A nanobody against a helical face of Cas2

The surface in question was formed mainly by two helices and the loops beside them, a patch of aromatic and aliphatic side chains bordered by charged ones, most of them acidic. It belonged to the CRISPR-associated endoribonuclease Cas2 from Spirochaetales, and the binder was a nanobody of 114 residues.

Target sequence: MIWLVSYDIANPKRLNKVAAYCEKFGLRLQKSTFQIDTEKDILENLLEGLKEIMNRKYDSIVIYPLCEDCRRLSLTDGPNNIINPDEVIFL

Starting nanobody: QVQLVESGGGLVQAEGSLRLSCLVSGDIDDYAIIGWYRQAPGKQREFVARIIFGSIIKYADSVRGRFTISKDNSKKTLYLQMGSLQPEDTAVYYCRLIGPTSYWGQGTQVTVSS

A model of the two together, with the target as the first chain:
Amino acid sequence: MIWLVSYDIANPKRLNKVAAYCEKFGLRLQKSTFQIDTEKDILENLLEGLKEIMNRKYDSIVIYPLCEDCRRLSLTDGPNNIINPDEVIFL
Amino acid sequence: QVQLVESGGGLVQAEGSLRLSCLVSGDIDDYAIIGWYRQAPGKQREFVARIIFGSIIKYADSVRGRFTISKDNSKKTLYLQMGSLQPEDTAVYYCRLIGPTSYWGQGTQVTVSS
């Protein structure tokens, strides 16, 4: 299942840590947005790990599931697209 | 490609112990989640233990207090120390690396006799 993970981190050191961990899970789409292809229980474990880095008072994270039809309807402008596992991606 | 090779399985009596190893051909630290799963005959593969971001450890309720997951980055090896083994722990045990792509080992058989 594909997930869109977007975060807003107020501190540069925490921001860099969150980004580094997300890069180990998926593909960066925007500065603070990643596409992660994994199972829900594993994504929940990722979120638990990220919350240990984040400051709940100042930082936020939102996660959206992307269904097959939803990915086909997505619009992009810029160097990256929503990655379909069945497609060849040029970056 | 990353390759995963499990070892250390075998036949053991109830209340016995085993230590499983998973040798990784790449860097373990490149993966955000590393862990162990098992599949008993006629059942679905289930989670056993995992390490998240190199430090956060989770266990399935059925093994908590009996099993210990660990890693040695210099040996590129993930471990599962299994204690107080019971017949219901009989399964094929798989190691798994989770990142942008997920990798599975081929599995090692653990059989616990009563």
């Amino acid at each position: 299942m594909i997930w869109l993970v977007s975060y807003d981190i107020a501190n540069p050191k925490r921001l860099n840590k969150v980004a580094a961990y997300c890069e180990k899970f998926g593909l960066r789409l925007q500065k603070s947005t990643f596409q992660i292809d994994t199972e829900k229980d594993i994504l929940e474990n990722l979120l638990e790990g990220l919350k240990e880095i984040m400051n709940r008072k100042y930082d936020s994270i939102v996660i959206y599931p992307l269904c097959e039809d939803c990915r086909r309807l997505s619009l992009t402008d810029g160097p990256n697209n929503i990655i379909n596992p069945d497609e060849v991606i040029f970056l | 490609q990353v390759q995963l090779v499990e070892s250390g399985g075998g036949l053991v009596q109830a209340e016995g112990s085993l230590r499983l190893s998973c040798l990784v051909s790449g860097d373990i630290d490149d993966y955000a989640i590393i862990g162990w799963y098992r599949q008993a005959p006629g059942k679905q593969r289930e989670f056993v233990a995992r390490i998240i971001f190199g430090s956060i450890i989770k266990y399935a309720d059925s093994v908590r207090g009996r099993f210990t997951i660990s890693k040695d980055n210099s040996k590129k090896t993930l471990y599962l120390q299994m204690g107080s083994l019971q017949p219901e722990d009989t399964a094929v045990y798989y190691c798994r690396l989770i990142g942008p792509t997920s990798y599975w080992g081929q599995g090692t058989q653990v059989t616990v006799s009563s």

All structures and effects here came from computational prediction, and none was confirmed by experiment. Residues are numbered sequentially along each chain, without an antibody numbering scheme. Each variant was made from the baseline, the best design up to that point, and compared with it. The first baseline was the starting nanobody, which could not be placed on Cas2 with confidence.

The first variant, R50N, exchanged a long, positive side chain in the nanobody's CDR2 for a short, neutral amide. With no reliable pose, the arginine had no known partners. The replacement was predicted to leave binding about the same, and the placement stayed uncertain.

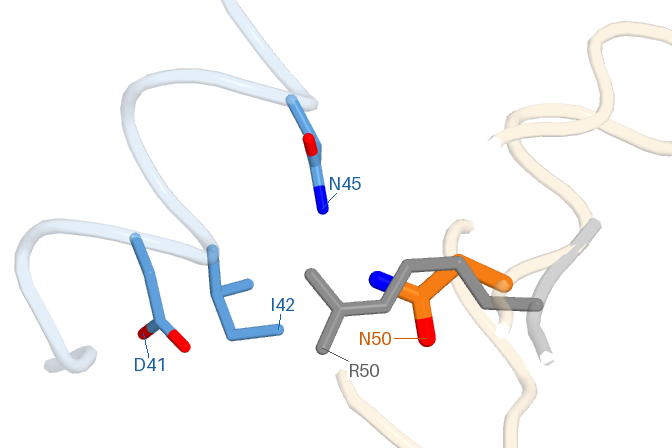
R50N near target D41, I42 and N45, with the old side chain gray, the new one orange and the target's residues blue. Here and below, any dashes link polar atoms that lie close in one sampled model; the text goes by what most predictions agree on, which may be fewer bonds.

F53M, also in CDR2, put a flexible hydrophobic chain in place of an aromatic ring whose contacts were likewise unknown. Predicted binding hardly moved, and the methionine brought no dependable pose.

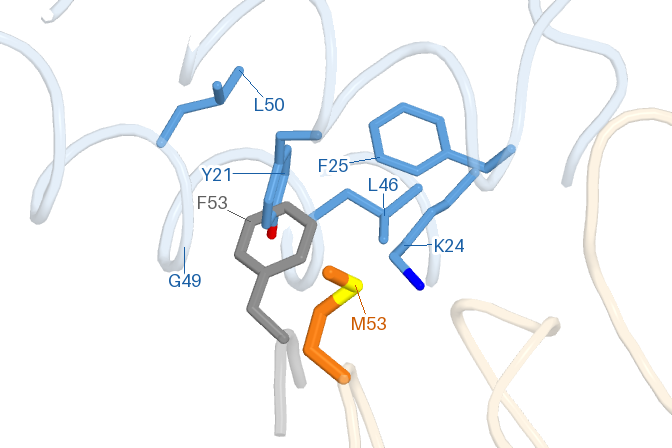
F53M with target Y21, K24, F25, L46, G49 and L50.

One position earlier, I52Q made a branched hydrophobic residue polar, again with no established contacts to start from. This was predicted to impair binding. Neither version had a trustworthy pose, so the loss could not be traced to any interaction, and the isoleucine stayed.

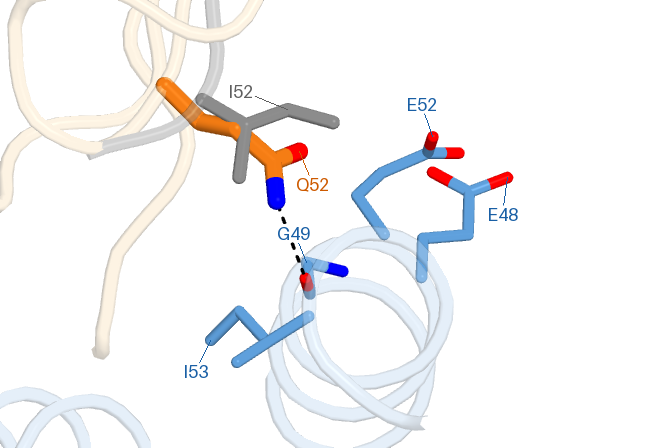
I52Q with target E48, G49, E52 and I53, the old binder laid onto the new pose.

G54N added a side chain to a CDR2 glycine that had no assignable partner. The prediction for binding was essentially unchanged, and the nanobody's position remained unresolved.

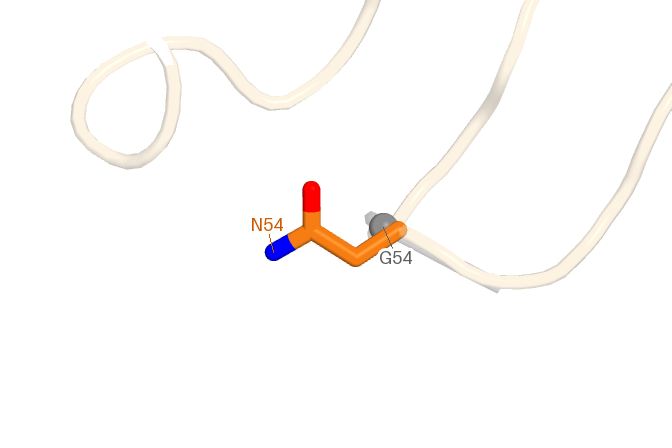
G54N, with no target residue close enough to be drawn.

At the far end of CDR2, K58H traded a lysine of unknown contacts for a shorter, mostly neutral imidazole. It made no appreciable difference to predicted binding or to the doubt about the pose.

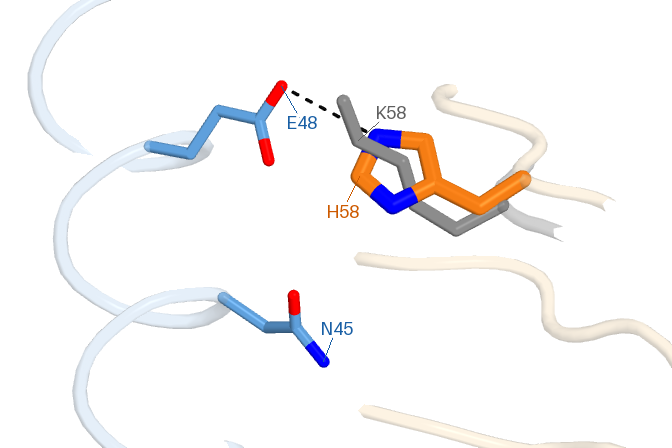
K58H with target N45 and E48.

R96L replaced a positive charge at the base of CDR3 with a hydrocarbon, at a stage when the arginine could not be paired with anything on Cas2. Binding was predicted to stay much as it was, and no credible complex emerged.

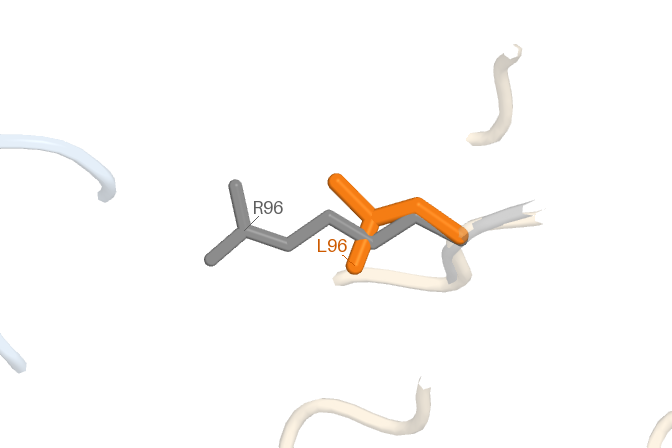
R96L, the old binder laid onto the new pose, with no target residue close enough to be drawn.

F53H returned to the CDR2 phenylalanine, still unplaced, and offered a smaller, more polar ring. The predicted effect on binding was negligible. With the pose still undefined, this said little about what the position preferred, and the starting sequence remained the baseline.

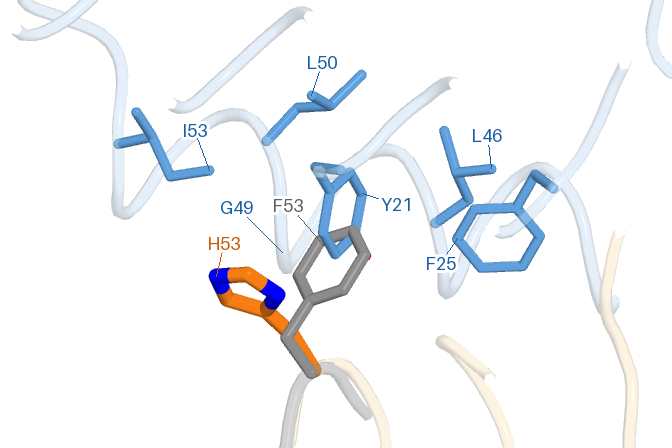
F53H with target Y21, F25, L46, G49, L50 and I53.

In CDR3, I98H swapped an isoleucine with no defined contacts for histidine. The replacement was predicted to improve binding and became the baseline. The nanobody now had a confident pose, in which H98 packed against target I42. A flat, partly polar ring may have suited a spot where hydrophobic surface met the acidic border, although that contact alone hardly explained why the whole complex settled.

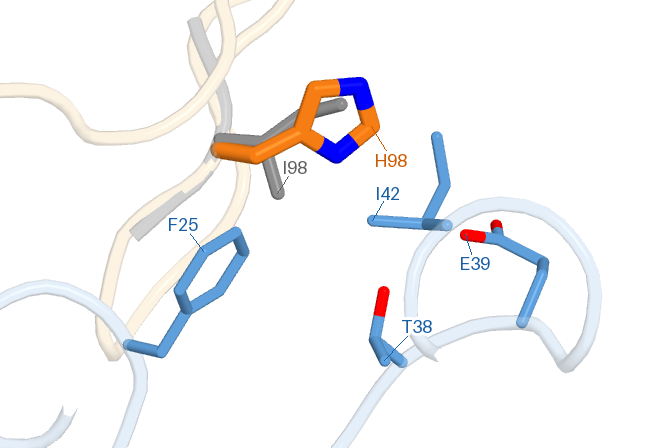
I98H with target F25, T38, E39 and I42.

F53I was made on this baseline, where the nanobody's F53 lay against target Y21, F25, L46 and G49, between the helices. Predicted binding came out about level, and phenylalanine was kept. The isoleucine touched Y21 and K24 and no longer reached the other helix. The contacts did not show why this shift cost so little.

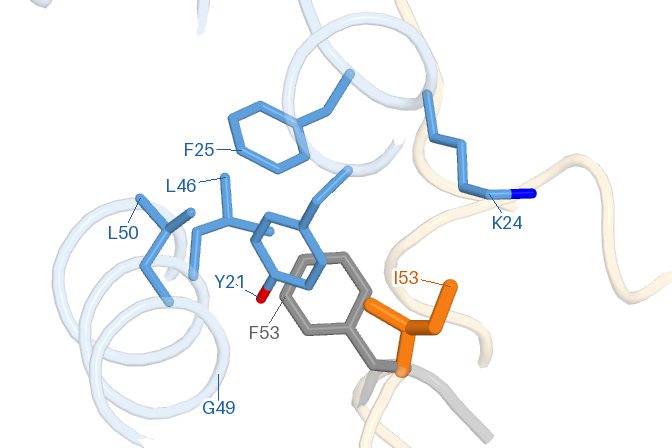
F53I with target Y21, K24, F25, L46, G49 and L50.

A32P introduced proline into CDR1, where the alanine rested on target K24 and F25. It was predicted to improve binding and was carried forward with I98H. The proline kept the same partners, while elsewhere the nanobody's I56 came to pack on target E48 and its D29 lost a backbone hydrogen bond to target K24. Proline restricts the backbone and presents a small nonpolar ring, so it plausibly steadied the loop against the aromatic face of F25.

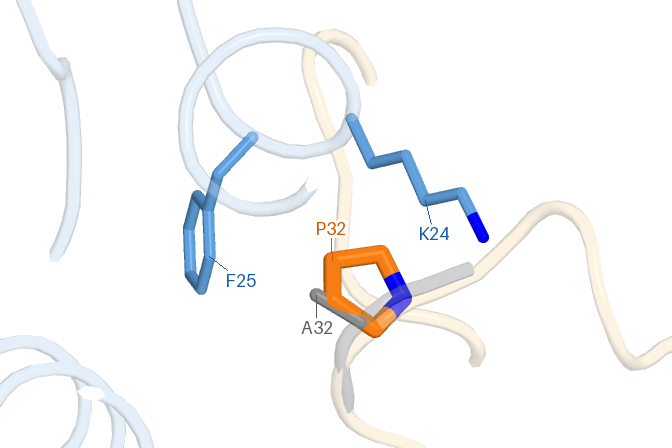
A32P with target K24 and F25.

Next door, I33M lengthened a side chain that packed on target F25 and N45. The methionine was predicted to impair binding and was dropped. It kept those neighbors and also reached target I42 and L46, but the nanobody's R50 lost its packing on I42. The longer, more flexible chain may have intruded on space that served the arginine, so touching more of the target did not amount to a better fit.

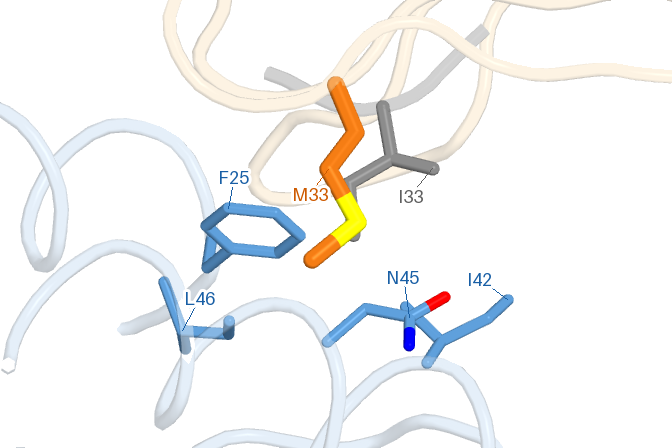
I33M with target F25, I42, N45 and L46.

G99L placed a bulky side chain on a CDR3 glycine that only grazed target K24 and F25. The prediction was for impaired binding, so glycine remained. The leucine made just glancing contact with target F25, T38 and I42. Meanwhile the nanobody's R50 shifted its packing from I42 to N45, its I56 left E48 and its P100 left K24. Most likely the added bulk, or the loss of glycine's backbone freedom, disturbed the seating of the loops without filling a useful pocket.

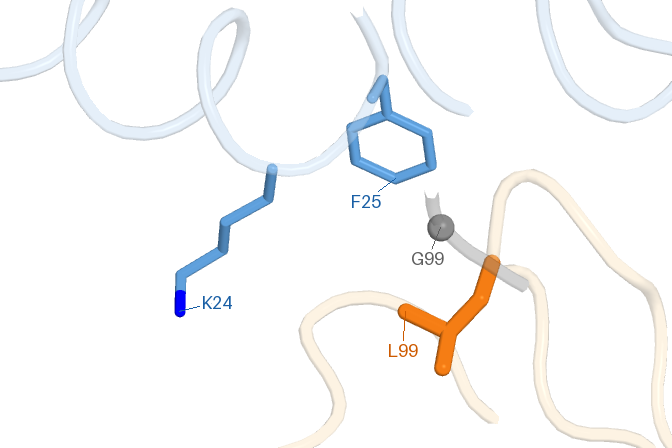
G99L with target K24 and F25.

R50N then came up again, on the baseline carrying A32P + I98H. Here the arginine formed a salt bridge with target D41, packed on I42 and hydrogen-bonded to N45. This time the replacement was predicted to impair binding. Asparagine merely brushed N45, and I56 of the nanobody lost target E48. The nanobody's R96 took up a salt bridge with D41, evidently without making good the loss. Asparagine seemed to lack the reach and charge needed here, a cost that the earlier comparison could have missed because there was no settled interface to disrupt.

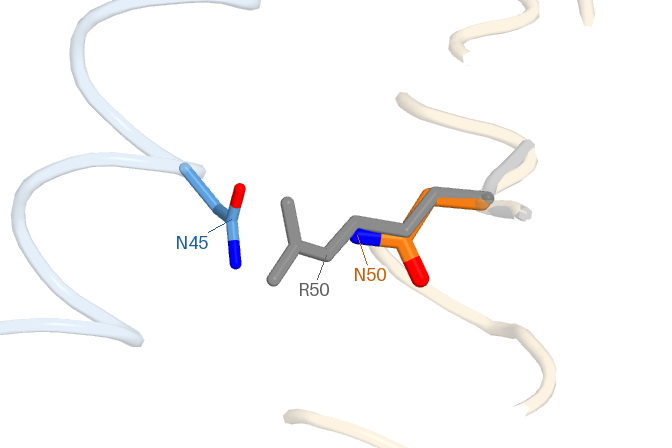
R50N with target N45, the old binder laid onto the new pose.

P100Q exchanged a CDR3 proline, packed on target K24 and F25, for glutamine. It was predicted to improve binding greatly and joined the baseline. The glutamine side chain hydrogen-bonded to the backbone of target E23 and G26, its own backbone bonded to that of K24, and it packed on F25 and G26. The nanobody's D29 also regained its backbone hydrogen bond to K24. The end of a helix exposes carbonyl oxygens that lack their usual partners. Proline has no hydrogen to donate to them, whereas glutamine can donate from both backbone and side chain, which probably accounted for the gain.

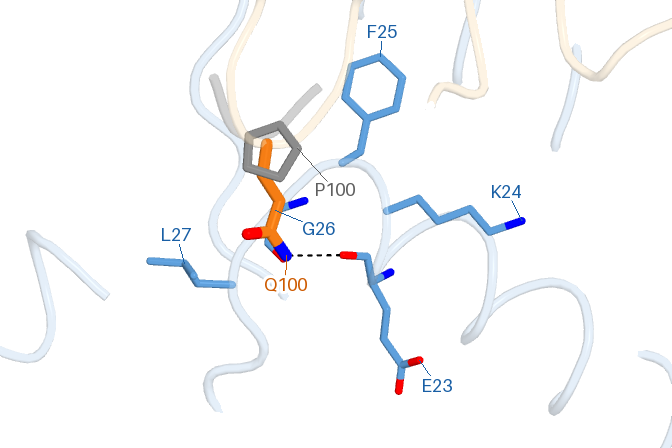
P100Q with target E23, K24, F25, G26 and L27.

F53E put a carboxylate where the phenylalanine now sat among target Y21, L46, G49, L50 and I53. Binding was predicted to be severely impaired, and the variant was set aside. The glutamate kept Y21 and formed a salt bridge with target K24, but abandoned the rest of the groove. Burying a charge among hydrocarbons is costly, and an exposed ion pair was apparently poor compensation for the lost packing.

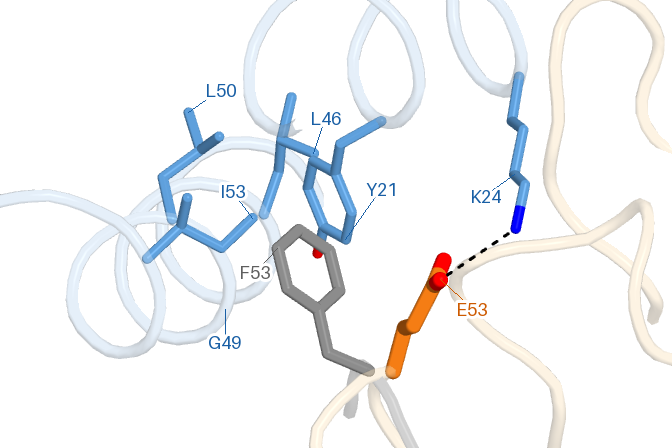
F53E with target Y21, K24, L46, G49, L50 and I53.

R50W brought a large aromatic ring to the position where arginine engaged target D41, I42 and N45. This was predicted to impair binding heavily. Tryptophan packed on I42 and N45 but gave up both the salt bridge and the hydrogen bond. The rest of CDR2 rearranged, with F53 making a backbone hydrogen bond to target Y21, I56 moving from E48 to E52, and K58 hydrogen-bonding to N45. Taken with the asparagine result, this suggested that neither polarity nor bulk alone could stand in for a long, positive side chain once the nanobody was docked.

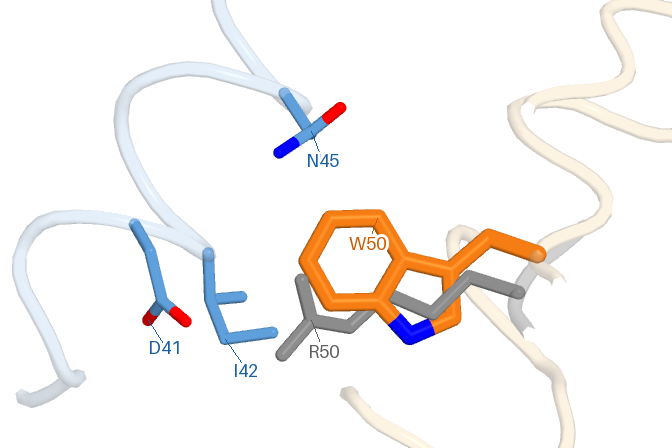
R50W with target D41, I42 and N45.

F53L substituted leucine for the ring that lay against target Y21, L46, G49, L50 and I53. It was predicted to improve binding and was adopted. Leucine held all of those partners except I53, and the nanobody's H98 gained packing on target F25. The smaller side chain may have let the nanobody settle more snugly. Shape seemed to matter as well as hydrophobicity, since isoleucine, which branches closer to the backbone, had not spanned the groove or brought a gain on an earlier baseline.

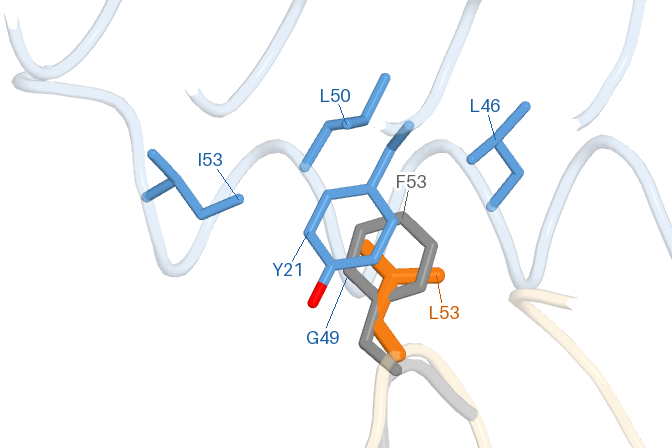
F53L with target Y21, L46, G49, L50 and I53.

D29N removed a negative charge from CDR1, at a residue whose contact was a backbone hydrogen bond to target K24. It was predicted to leave binding practically unaltered, and aspartate was retained. Asparagine made the same bond, consistent with an interaction that depended little on the side chain's charge.

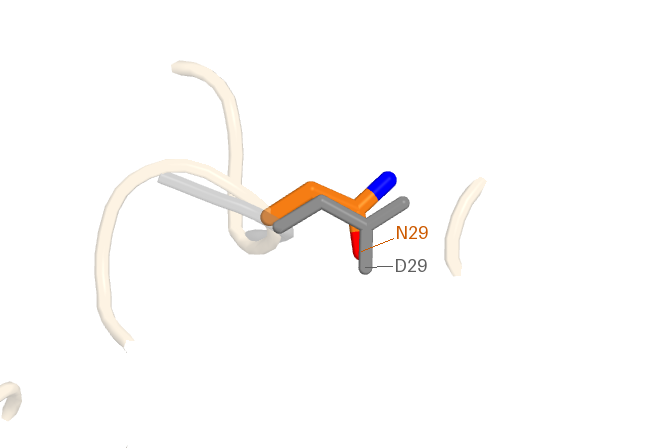
D29N, with no target residue close enough to be drawn.

The best design overall was therefore A32P + F53L + I98H + P100Q. It had a confidently modelled interface and was predicted to bind far better than the starting nanobody.

Final nanobody: QVQLVESGGGLVQAEGSLRLSCLVSGDIDDYPIIGWYRQAPGKQREFVARIILGSIIKYADSVRGRFTISKDNSKKTLYLQMGSLQPEDTAVYYCRLHGQTSYWGQGTQVTVSS

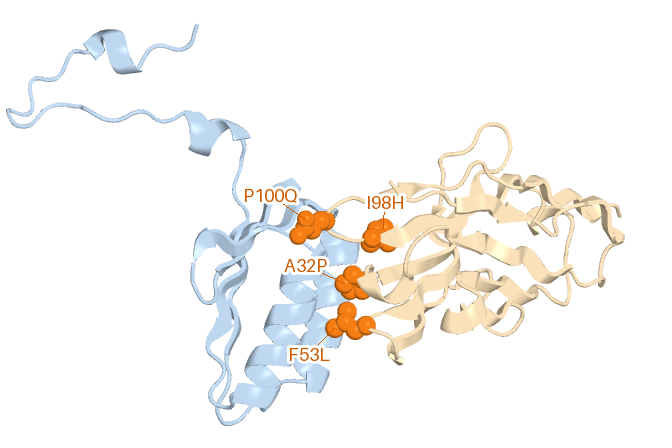
The whole final complex, with the target pale blue, the binder pale orange and the side chains that differ from the start shown as orange spheres.

The predictions favored a binder that covered the hydrophobic center of this face with compact side chains. That meant leucine at nanobody position 53, in the groove of target Y21, L46, G49 and L50, with P32, I33 and H98 gathered around target F25 and the latter two also on I42. At the helix end, they favored hydrogen-bond donors at position 100, where glutamine engaged the backbone of target E23, K24 and G26 and gave the largest predicted gain.

Along the acidic border, they favored arginine at position 50, reaching target D41, I42 and N45. The final model also paired the nanobody's K58 with target E48 and its R96 with E39, and packed its I52 on N45 and its I56 on E48 and E52. These were less well tested, since positions 52, 58 and 96 were varied only before a pose existed and 56 was never varied. The predictions argued against a negative charge at 53, asparagine or tryptophan at 50, methionine at 33, a bulky residue at 99 and, more tentatively, glutamine at 52. New contacts tended not to help when they came at the expense of the groove or the arginine's hold on the target.